Fitting a helical minibinder to an acidic, oily site on a DUF4259 protein

How does one small protein satisfy a surface that mixes negative charge with hydrophobic patches? Carboxylates need water or a polar partner, while leucines and aromatic rings prefer to be covered. Both kinds lie close together on this target, a DUF4259 domain-containing protein from Myxococcota. All structures and binding outcomes here come from computation, and none has been measured.

Target sequence: MGVWGDLPWDNDYALDFAADALGSMVQRVHERLAASRRETDAADLCAAVACCDLFVRLAPYWDPDSFEEDFTLAEQVLRGALEEKKRDGERYSYEQRLLACLETYRTTDPLLLGGVPSALGVTAP

Starting binder, 85 residues: SRRVAELVAEAQRKAEELRRLLSTSSSPELFLFLVHRARLRRKMEEGARKGDVAALEKVVAKLDDLFRRGEKAVEIVRAQERAAQ

Folding the sequences together gives this model.
Amino acid sequence: MGVWGDLPWDNDYALDFAADALGSMVQRVHERLAASRRETDAADLCAAVACCDLFVRLAPYWDPDSFEEDFTLAEQVLRGALEEKKRDGERYSYEQRLLACLETYRTTDPLLLGGVPSALGVTAP
Amino acid sequence: SRRVAELVAEAQRKAEELRRLLSTSSSPELFLFLVHRARLRRKMEEGARKGDVAALEKVVAKLDDLFRRGEKAVEIVRAQERAAQ
Repeated sequence: MGVWGDLPWDNDYALDFAADALGSMVQRVHERLAASRRETDAADLCAAVACCDLFVRLAPYWDPDSFEEDFTLAEQVLRGALEEKKRDGERYSYEQRLLACLETYRTTDPLLLGGVPSALGVTAP
Repeated sequence: SRRVAELVAEAQRKAEELRRLLSTSSSPELFLFLVHRARLRRKMEEGARKGDVAALEKVVAKLDDLFRRGEKAVEIVRAQERAAQ
């Protein structure tokens, strides 16, 4: 375990904690996305869409081994939710924004982006 | 264990190379690379404990990829710093 500077993250102790905390969140989202392969009712759909939001926000920390699978699942959930809301006359701009974030990730490495994609409505500083 | 020991040493060397690359910039945006490095170090430790050669080979490959992405990230940060002058 090393310390190499004075900044909060210049040590293995802080980084081990961050890896643990973020890894746990990624794992929980991955498990929920994997479970979404089944047909969803309305309550399950709300949770699945929220899970896609978390995927977008956590993508920079994602394990490369599962990124493509989980991206595909998130895209499928969002497109399904969007089509259902279109049929039902409900608002779907949130699902559209999340899909736009996924499209950003097709062309930009999440690790290099430096933040959540602008399509989610997060303002740059 | 001979092959395991070789892969562990290689992974440790690559992880240190990455840390040194990222230390050339004090930008907090590079924090994410250090988090991924820590995750890969823990995967290395688990692979070594299990004697899992395939897992260790994968860790080494991921460290190489992370290093190349880190080089790109450092260049982006430096370009931003130049633009701010």

The binder's second helix lies across the site, meeting the target's Leu15, Tyr61 and Leu111 and the acidic Asp12, Asp16 and Asp20. The first helix reaches the target's Trp4, and the third reaches loop residues Asp63, Asp65 and Asp109. Every substitution is in the binder, and each variant is compared with the reference, the best design so far.

1. What does Phe31Trp + Leu66Tyr do? The pair is predicted to be neutral, and the reference stays. On the second helix, the larger ring at 31 keeps the target's Trp9 but trades Leu15 and Ala18 for Leu22. On the third, Tyr66 packs against target Leu111, which leucine only grazed. Binder Arg39 and Arg42 lose backbone hydrogen bonds, perhaps offsetting the new packing.

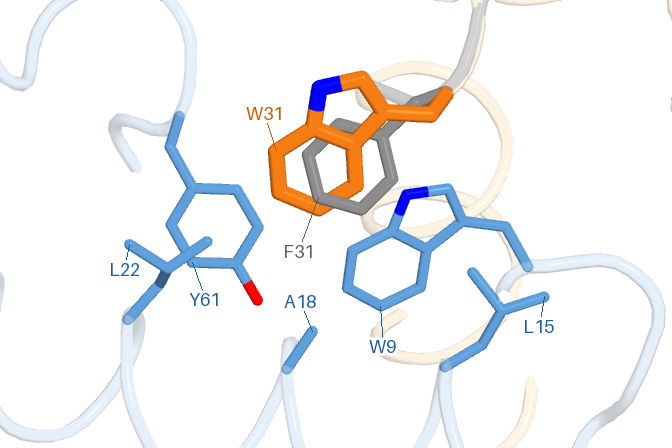
Phe31Trp near target Trp9, Leu15, Ala18 and Leu22, with the old side chain gray, the new one orange and target residues blue, as in all close-ups. In every panel, a dashed line is a polar contact in that particular model; the discussion ignores those that don't recur across predictions.

2. How does Arg19Glu + Leu34His fare? Predicted affinity falls. In the reference, first-helix Arg19 lies against the target's Trp4, and second-helix Leu34 against Trp4 and Leu15. The variant cannot be placed reliably on the target. Adding negative charge near an acidic site could be responsible, though the histidine may contribute too.

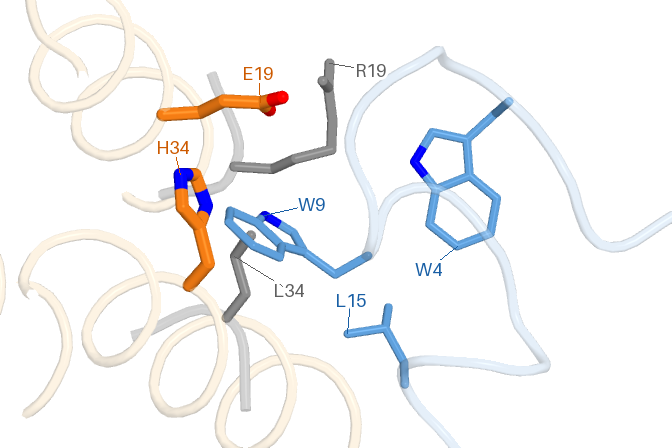
Leu34His and Arg19Glu with target Trp4, Trp9 and Leu15.

3. What follows from Phe33Ile + Lys62Phe? The calculation sees little difference. Ile33 keeps the target's Leu111 but lets go of Leu112. On the third helix, Phe62 replaces salt bridges to target Asp63 and Asp65 with packing on Pro64 and Asp65, and binder Arg41 loses its bridge to target Asp12. Exposed ion pairs compete with water, which may make them cheap to exchange.

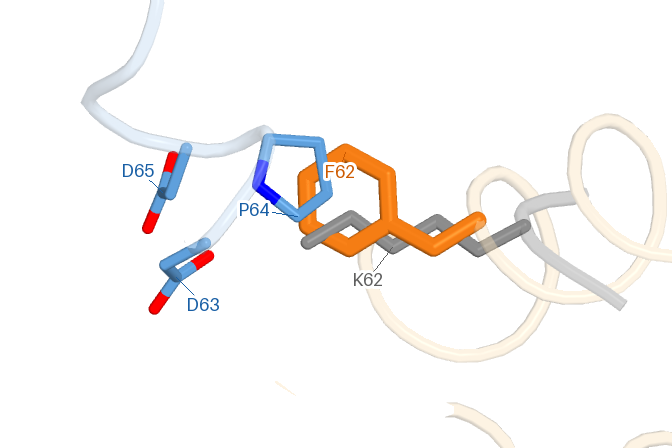
Lys62Phe with target Asp63, Pro64 and Asp65.

4. And Arg19Phe + Arg39Leu? This is predicted to be deleterious, and no dependable bound arrangement emerges. Besides changing the residue against target Trp4, it removes a second-helix hydrogen bond to the backbone of target Tyr61, which leucine's side chain cannot make. Two positive charges also disappear, so neither substitution can be singled out.

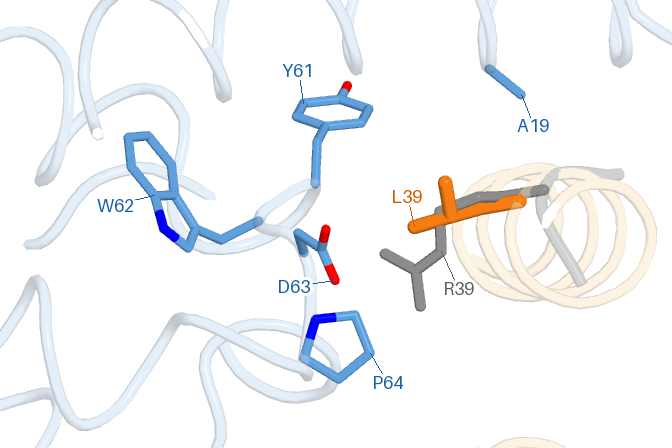
Arg39Leu with target Tyr61, Trp62 and Asp63.

5. What comes of Glu29Arg + Arg39Lys? It brings a predicted gain and becomes the reference. Glu29, early in the second helix, had no stable partner, whereas arginine donates a hydrogen bond to the backbone of target Leu112. Lys39 preserves the bond to target Tyr61's backbone. The new bond and the charge reversal are plausible causes, although the lysine may share the credit.

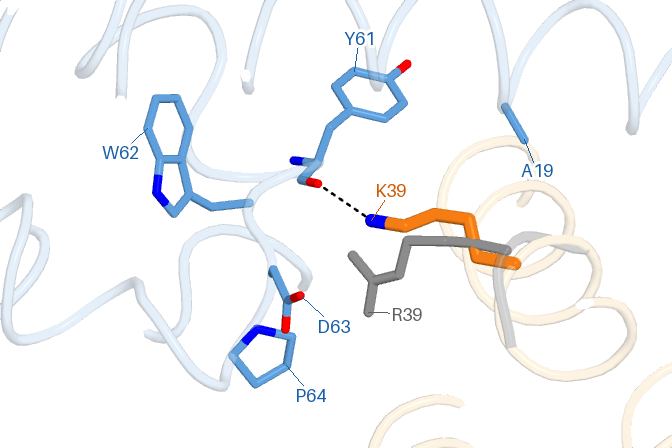
Arg39Lys with target Tyr61, Trp62 and Asp63.

6. How does the design respond to Phe33Lys + Ala38Arg? The pair is expected to reduce affinity, and the model finds no convincing placement. Phe33 had covered the target's Leu111, while Ala38 sat against Leu15. Both substitutions put long, charged side chains at hydrophobic contacts, so extra positive charge probably needs the right location to help.

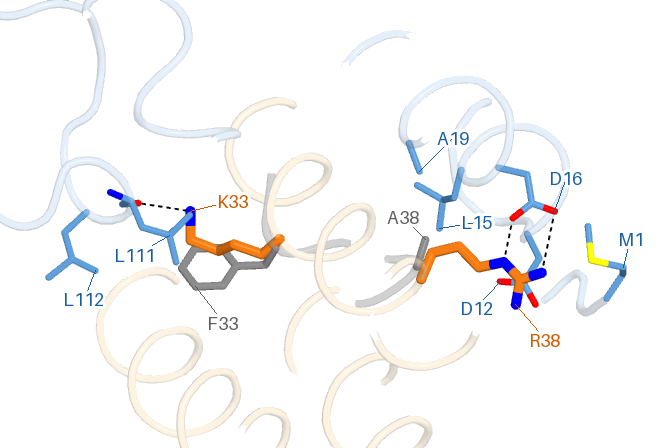
Ala38Arg and Phe33Lys with target Leu15, Asp16, Leu111 and Leu112.

7. What about Arg29Phe + His36Trp? The calculation disfavors it. Phe29 packs on target Leu112 and Gly114 but gives up the backbone hydrogen bond. Mid-helix, Trp36 keeps histidine's bond to the backbone of target Pro60 and spreads onto Trp62, Asp63 and Pro64. Binder Lys39 loses its hydrogen bond and Lys43 its salt bridge, suggesting that the added bulk displaces useful polar contacts.

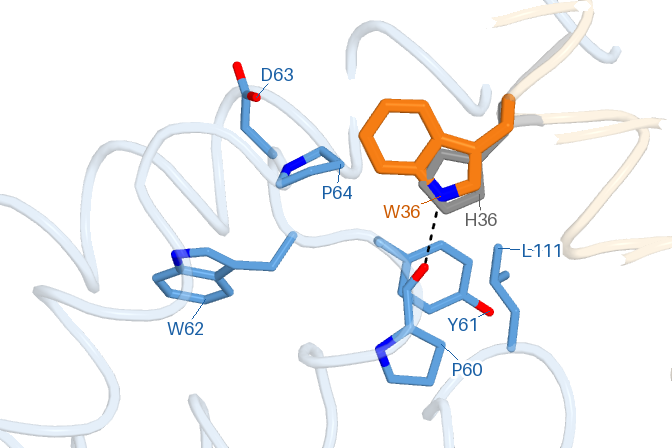
His36Trp with target Pro60, Tyr61, Trp62, Asp63 and Pro64.

8. Does Arg41Asn + Lys62Arg change anything? Predicted affinity holds about level, so neither is kept. The short, uncharged Asn41 abandons the second helix's salt bridges from this position to target Asp12 and Asp16. Arg62 keeps the bridge to target Asp65 and adds packing on Pro64, while binder Lys43 also pairs with Asp65. Gains in one acidic patch may balance losses in the other.

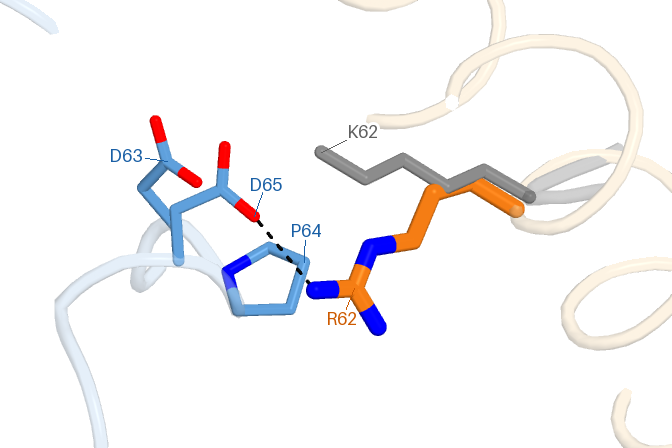
Lys62Arg with target Asp63, Pro64 and Asp65.

9. Where does Arg29His + Leu66Val lead? To a predicted tie with the reference. His29 hydrogen-bonds to the backbone of target Leu111 and Gly114 instead of Leu112, and packs against Leu112 and Gly114. Val66 loses a marginal contact with Leu111. Another hydrogen-bonding side chain can apparently stand in for arginine at 29.

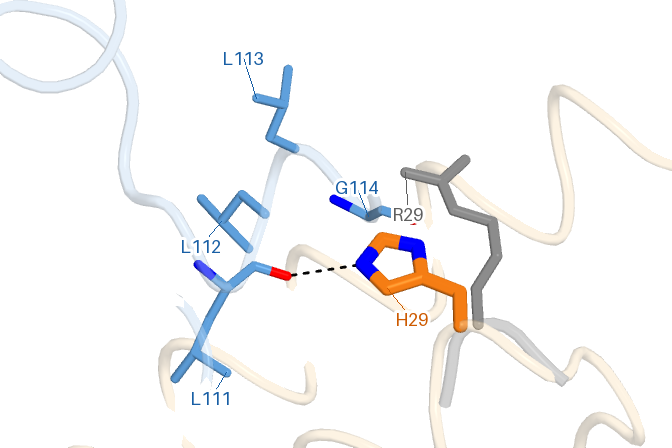
Arg29His with target Leu111, Leu112, Leu113 and Gly114.

10. What is the effect of Ser23Thr + Phe31Asp? The pair is predicted to be neutral. On the first helix, threonine's extra methyl accompanies firmer packing against target Trp4. Asp31 still touches target Trp9 but leaves Leu15 and Ala18, and binder Leu32 slips off target Pro60. The contacts do not readily explain why replacing a ring with an acid is tolerated.

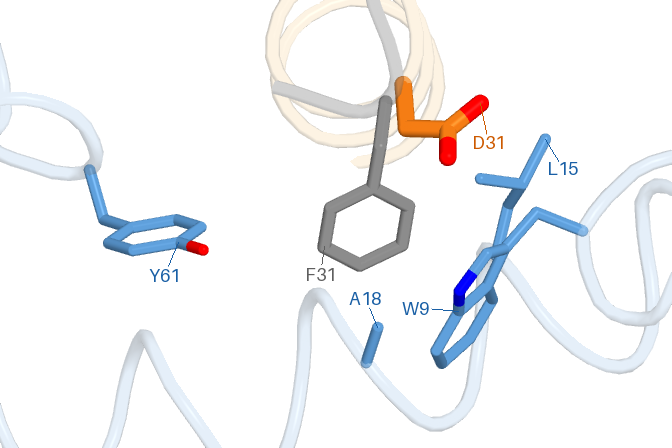
Phe31Asp with target Trp9, Leu15 and Ala18.

11. How about Arg69Met + Ile76Met, both on the third helix? Again, predicted affinity hardly moves. Met69 gives up the salt bridge to target Asp109 but packs against that residue, Leu111 and Leu112. Met76, like isoleucine, only brushes Leu112. A flexible hydrophobic chain seems able to compensate for this ion pair.

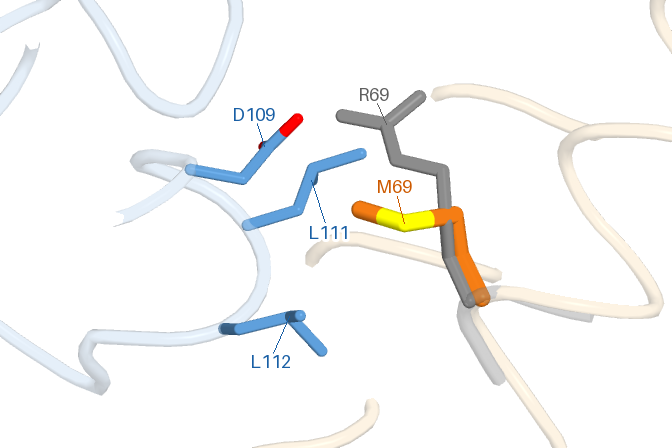
Arg69Met with target Asp109, Leu111 and Leu112.

12. What happens with Phe33Trp + Ala38Glu? The result is a predicted loss. Trp33 extends from target Leu111 onto Leu112, but Glu38, while still touching Leu15, brings its charge close to Asp12 and Asp16. Binder Arg37 loses its bridge to Asp12, and Arg69 its packing on Leu111. Repulsion plausibly outweighs new polar contacts from binder Arg29 and Arg42.

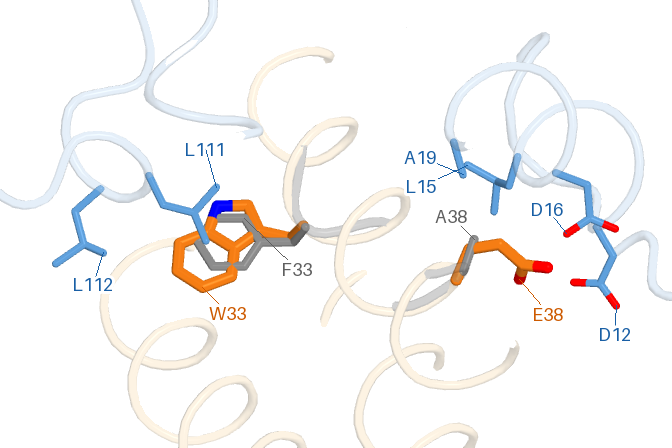
Ala38Glu and Phe33Trp with target Asp12, Leu15, Asp16, Leu111 and Leu112.

13. How does Arg29Asp + Arg37Phe compare? Predicted affinity falls. Neither new second-helix residue finds a lasting partner, so the hydrogen bond to target Leu112's backbone and the salt bridge to Asp12 both vanish. The binder also becomes less positive, and extra packing of its Phe33 on target Leu112 is apparently too little compensation.

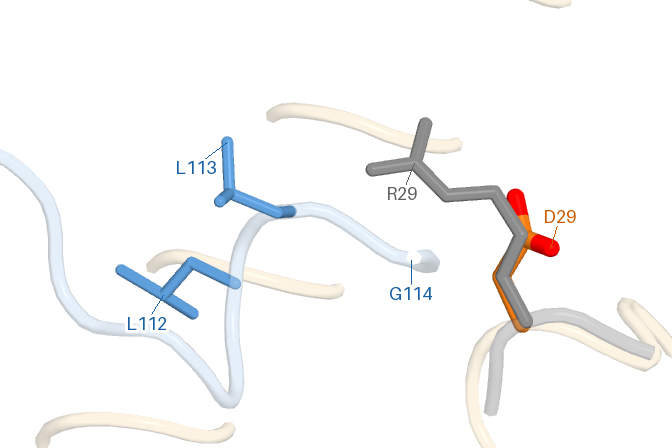
Arg29Asp with target Leu112, Leu113 and Gly114.

14. What does Gln12Lys + Leu32Pro bring? A large predicted gain, making this the reference. First-helix position 12 has no steady contact before or after. Pro32 keeps the target's Pro60 and Tyr61 but releases Leu111; binder Arg29 gains packing on target Gly114, and Phe31 leaves Ala18. These shifts hardly explain the gain. Proline may stiffen the helix's first turns, or lysine may add long-range attraction.

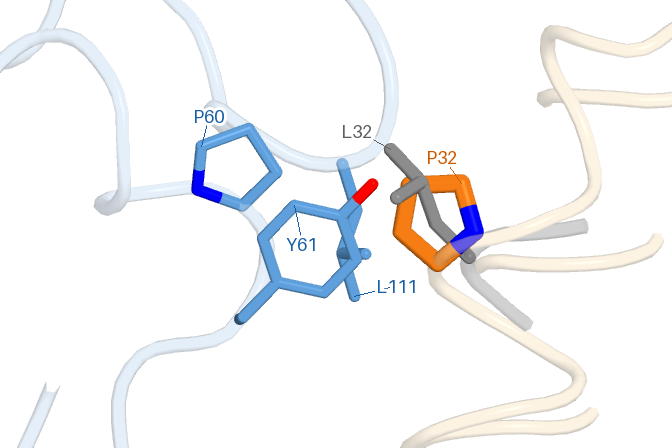
Leu32Pro with target Pro60, Tyr61 and Leu111.

15. And Pro32Lys + Ala73Asn? This is predicted to be strongly deleterious. Yet Lys32 adds hydrogen bonds to the backbone of target Pro110, Leu111 and Leu113, and third-helix Asn73 bonds to Leu111's backbone and packs on Leu112, which alanine barely reached. The richer contacts do not explain the loss. Giving up proline's rigidity or stripping water from polar groups could be costly.

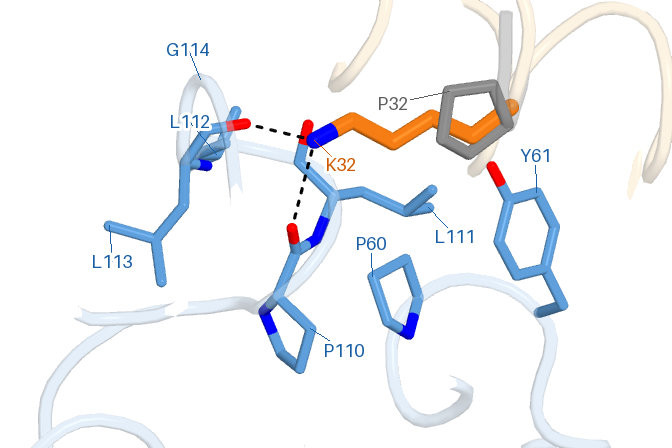
Pro32Lys with target Pro60, Tyr61, Pro110, Leu111 and Leu113.

16. What is the verdict on Arg19Met + Ala73Glu? It is disfavored by the calculation. Met19 still lies against target Trp4, and Glu73 packs on Leu112, but binder Arg37 loses its salt bridge to target Asp12 and Arg41 its packing there. Both substitutions make the binder more negative, which probably suits this acidic surface poorly.

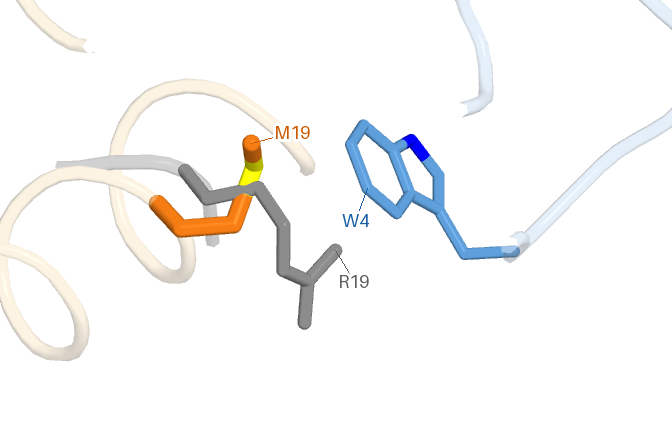
Arg19Met with target Trp4.

17. What does Leu34Lys + Lys62Arg do? The pair is expected to enhance affinity and is carried forward. Lys34 keeps leucine's contact with target Leu15, presumably through its hydrocarbon stem, while adding charge near the acidic helix. Arg62 keeps target Asp65 and exchanges the Asp63 bridge for packing on Pro64. Lys62Arg also appeared in neutral variant 8, but with a different partner, so the credit remains uncertain.

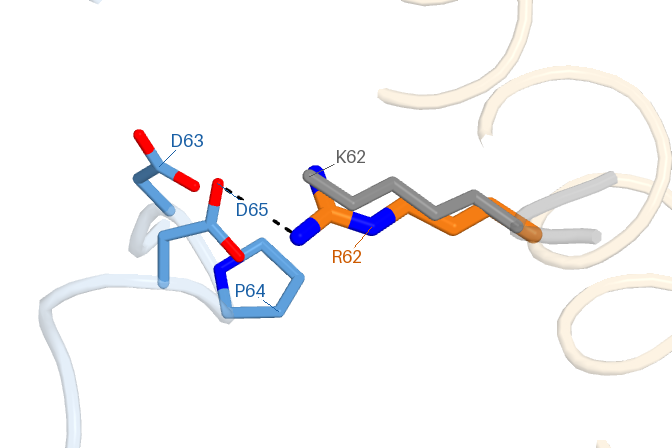
Lys62Arg with target Asp63, Pro64 and Asp65.

18. How does Arg19Lys + Arg69Tyr turn out? Predicted affinity drops. Lys19 stays on target Trp4 and gains a salt bridge to Asp12, while Tyr69 keeps Leu111 and replaces the Asp109 bridge with a hydrogen bond. Binder Phe31 and Lys39 gain packing, but His36 and Arg41 lose some. These mixed changes give no clear cause, though arginine's flat end may suit Trp4 better.

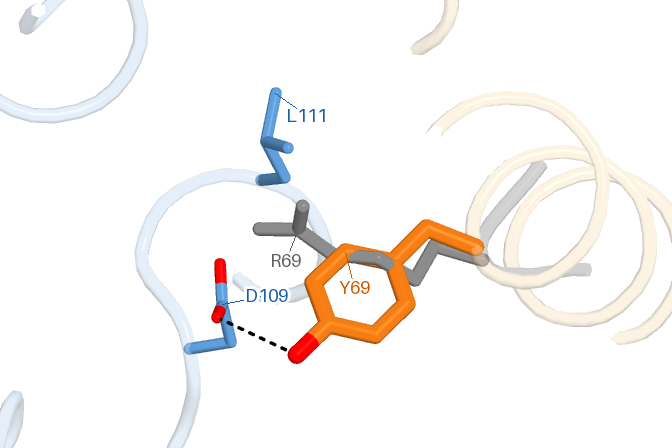
Arg69Tyr with target Asp109 and Leu111.

19. What of His36Phe + Arg62Gln? It is predicted to be deleterious. Phe36 keeps target Tyr61 and Leu111 and adds Pro64, but its ring cannot hydrogen-bond to Pro60's backbone. Gln62 loses the bridge to target Asp65 and scarcely reaches Pro64. Either lost polar contact could matter.

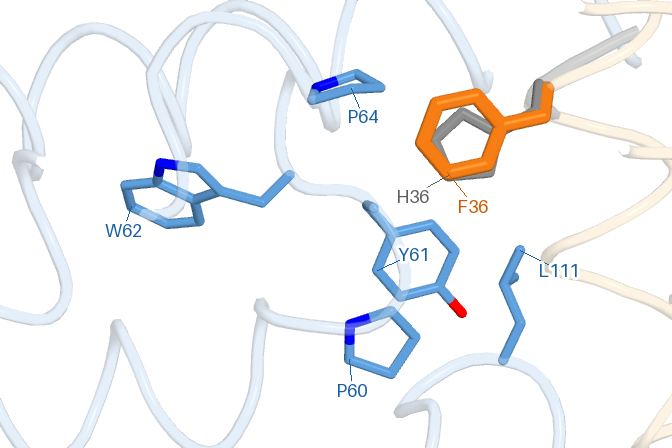
His36Phe with target Pro60, Tyr61, Pro64 and Leu111.

The best design is variant 17, carrying Gln12Lys + Glu29Arg + Leu32Pro + Leu34Lys + Arg39Lys + Lys62Arg. It has a confidently modelled interface and a large predicted gain over the start.

Final sequence: SRRVAELVAEAKRKAEELRRLLSTSSSPRLFPFKVHRAKLRRKMEEGARKGDVAALEKVVARLDDLFRRGEKAVEIVRAQERAAQ

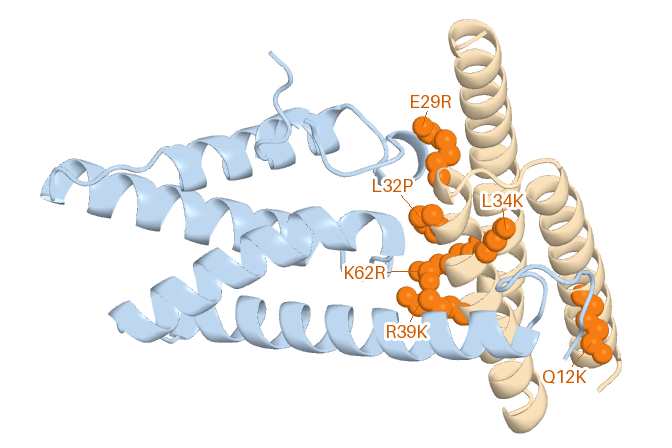
The final complex, with the target pale blue, the binder pale orange and side chains that differ from the start as orange spheres.

What does this target want? Because substitutions came in pairs, preferences at single positions are inferences. The predictions favor a positively charged second helix, with binder Arg37, Arg41 and Arg42 facing target Asp12, Asp16 and Asp20, and Lys34 lying along Leu15. They also favor hydrogen-bond donors for the target's backbone: arginine or histidine at 29, histidine at 36 and lysine at 39.

Between these, the predictions favor compact hydrophobic contacts: binder Pro32 against target Pro60 and Tyr61, phenylalanine or isoleucine at 33 against Leu111, and a small Ala38 against Leu15. On the flanks they favor Arg19 on target Trp4, since every variant replacing it fares worse, and Arg62 beside Pro64 and Asp65. Positions 31, 62, 66 and 69 nevertheless tolerate some variety.

The calculation disfavors variants with acids at 19, 29, 38 or 73, long side chains at 38, larger rings at 36 and, most strongly, lysine at 32 together with asparagine at 73. Well-placed charge and a close fit appear to count for more than simply adding contacts.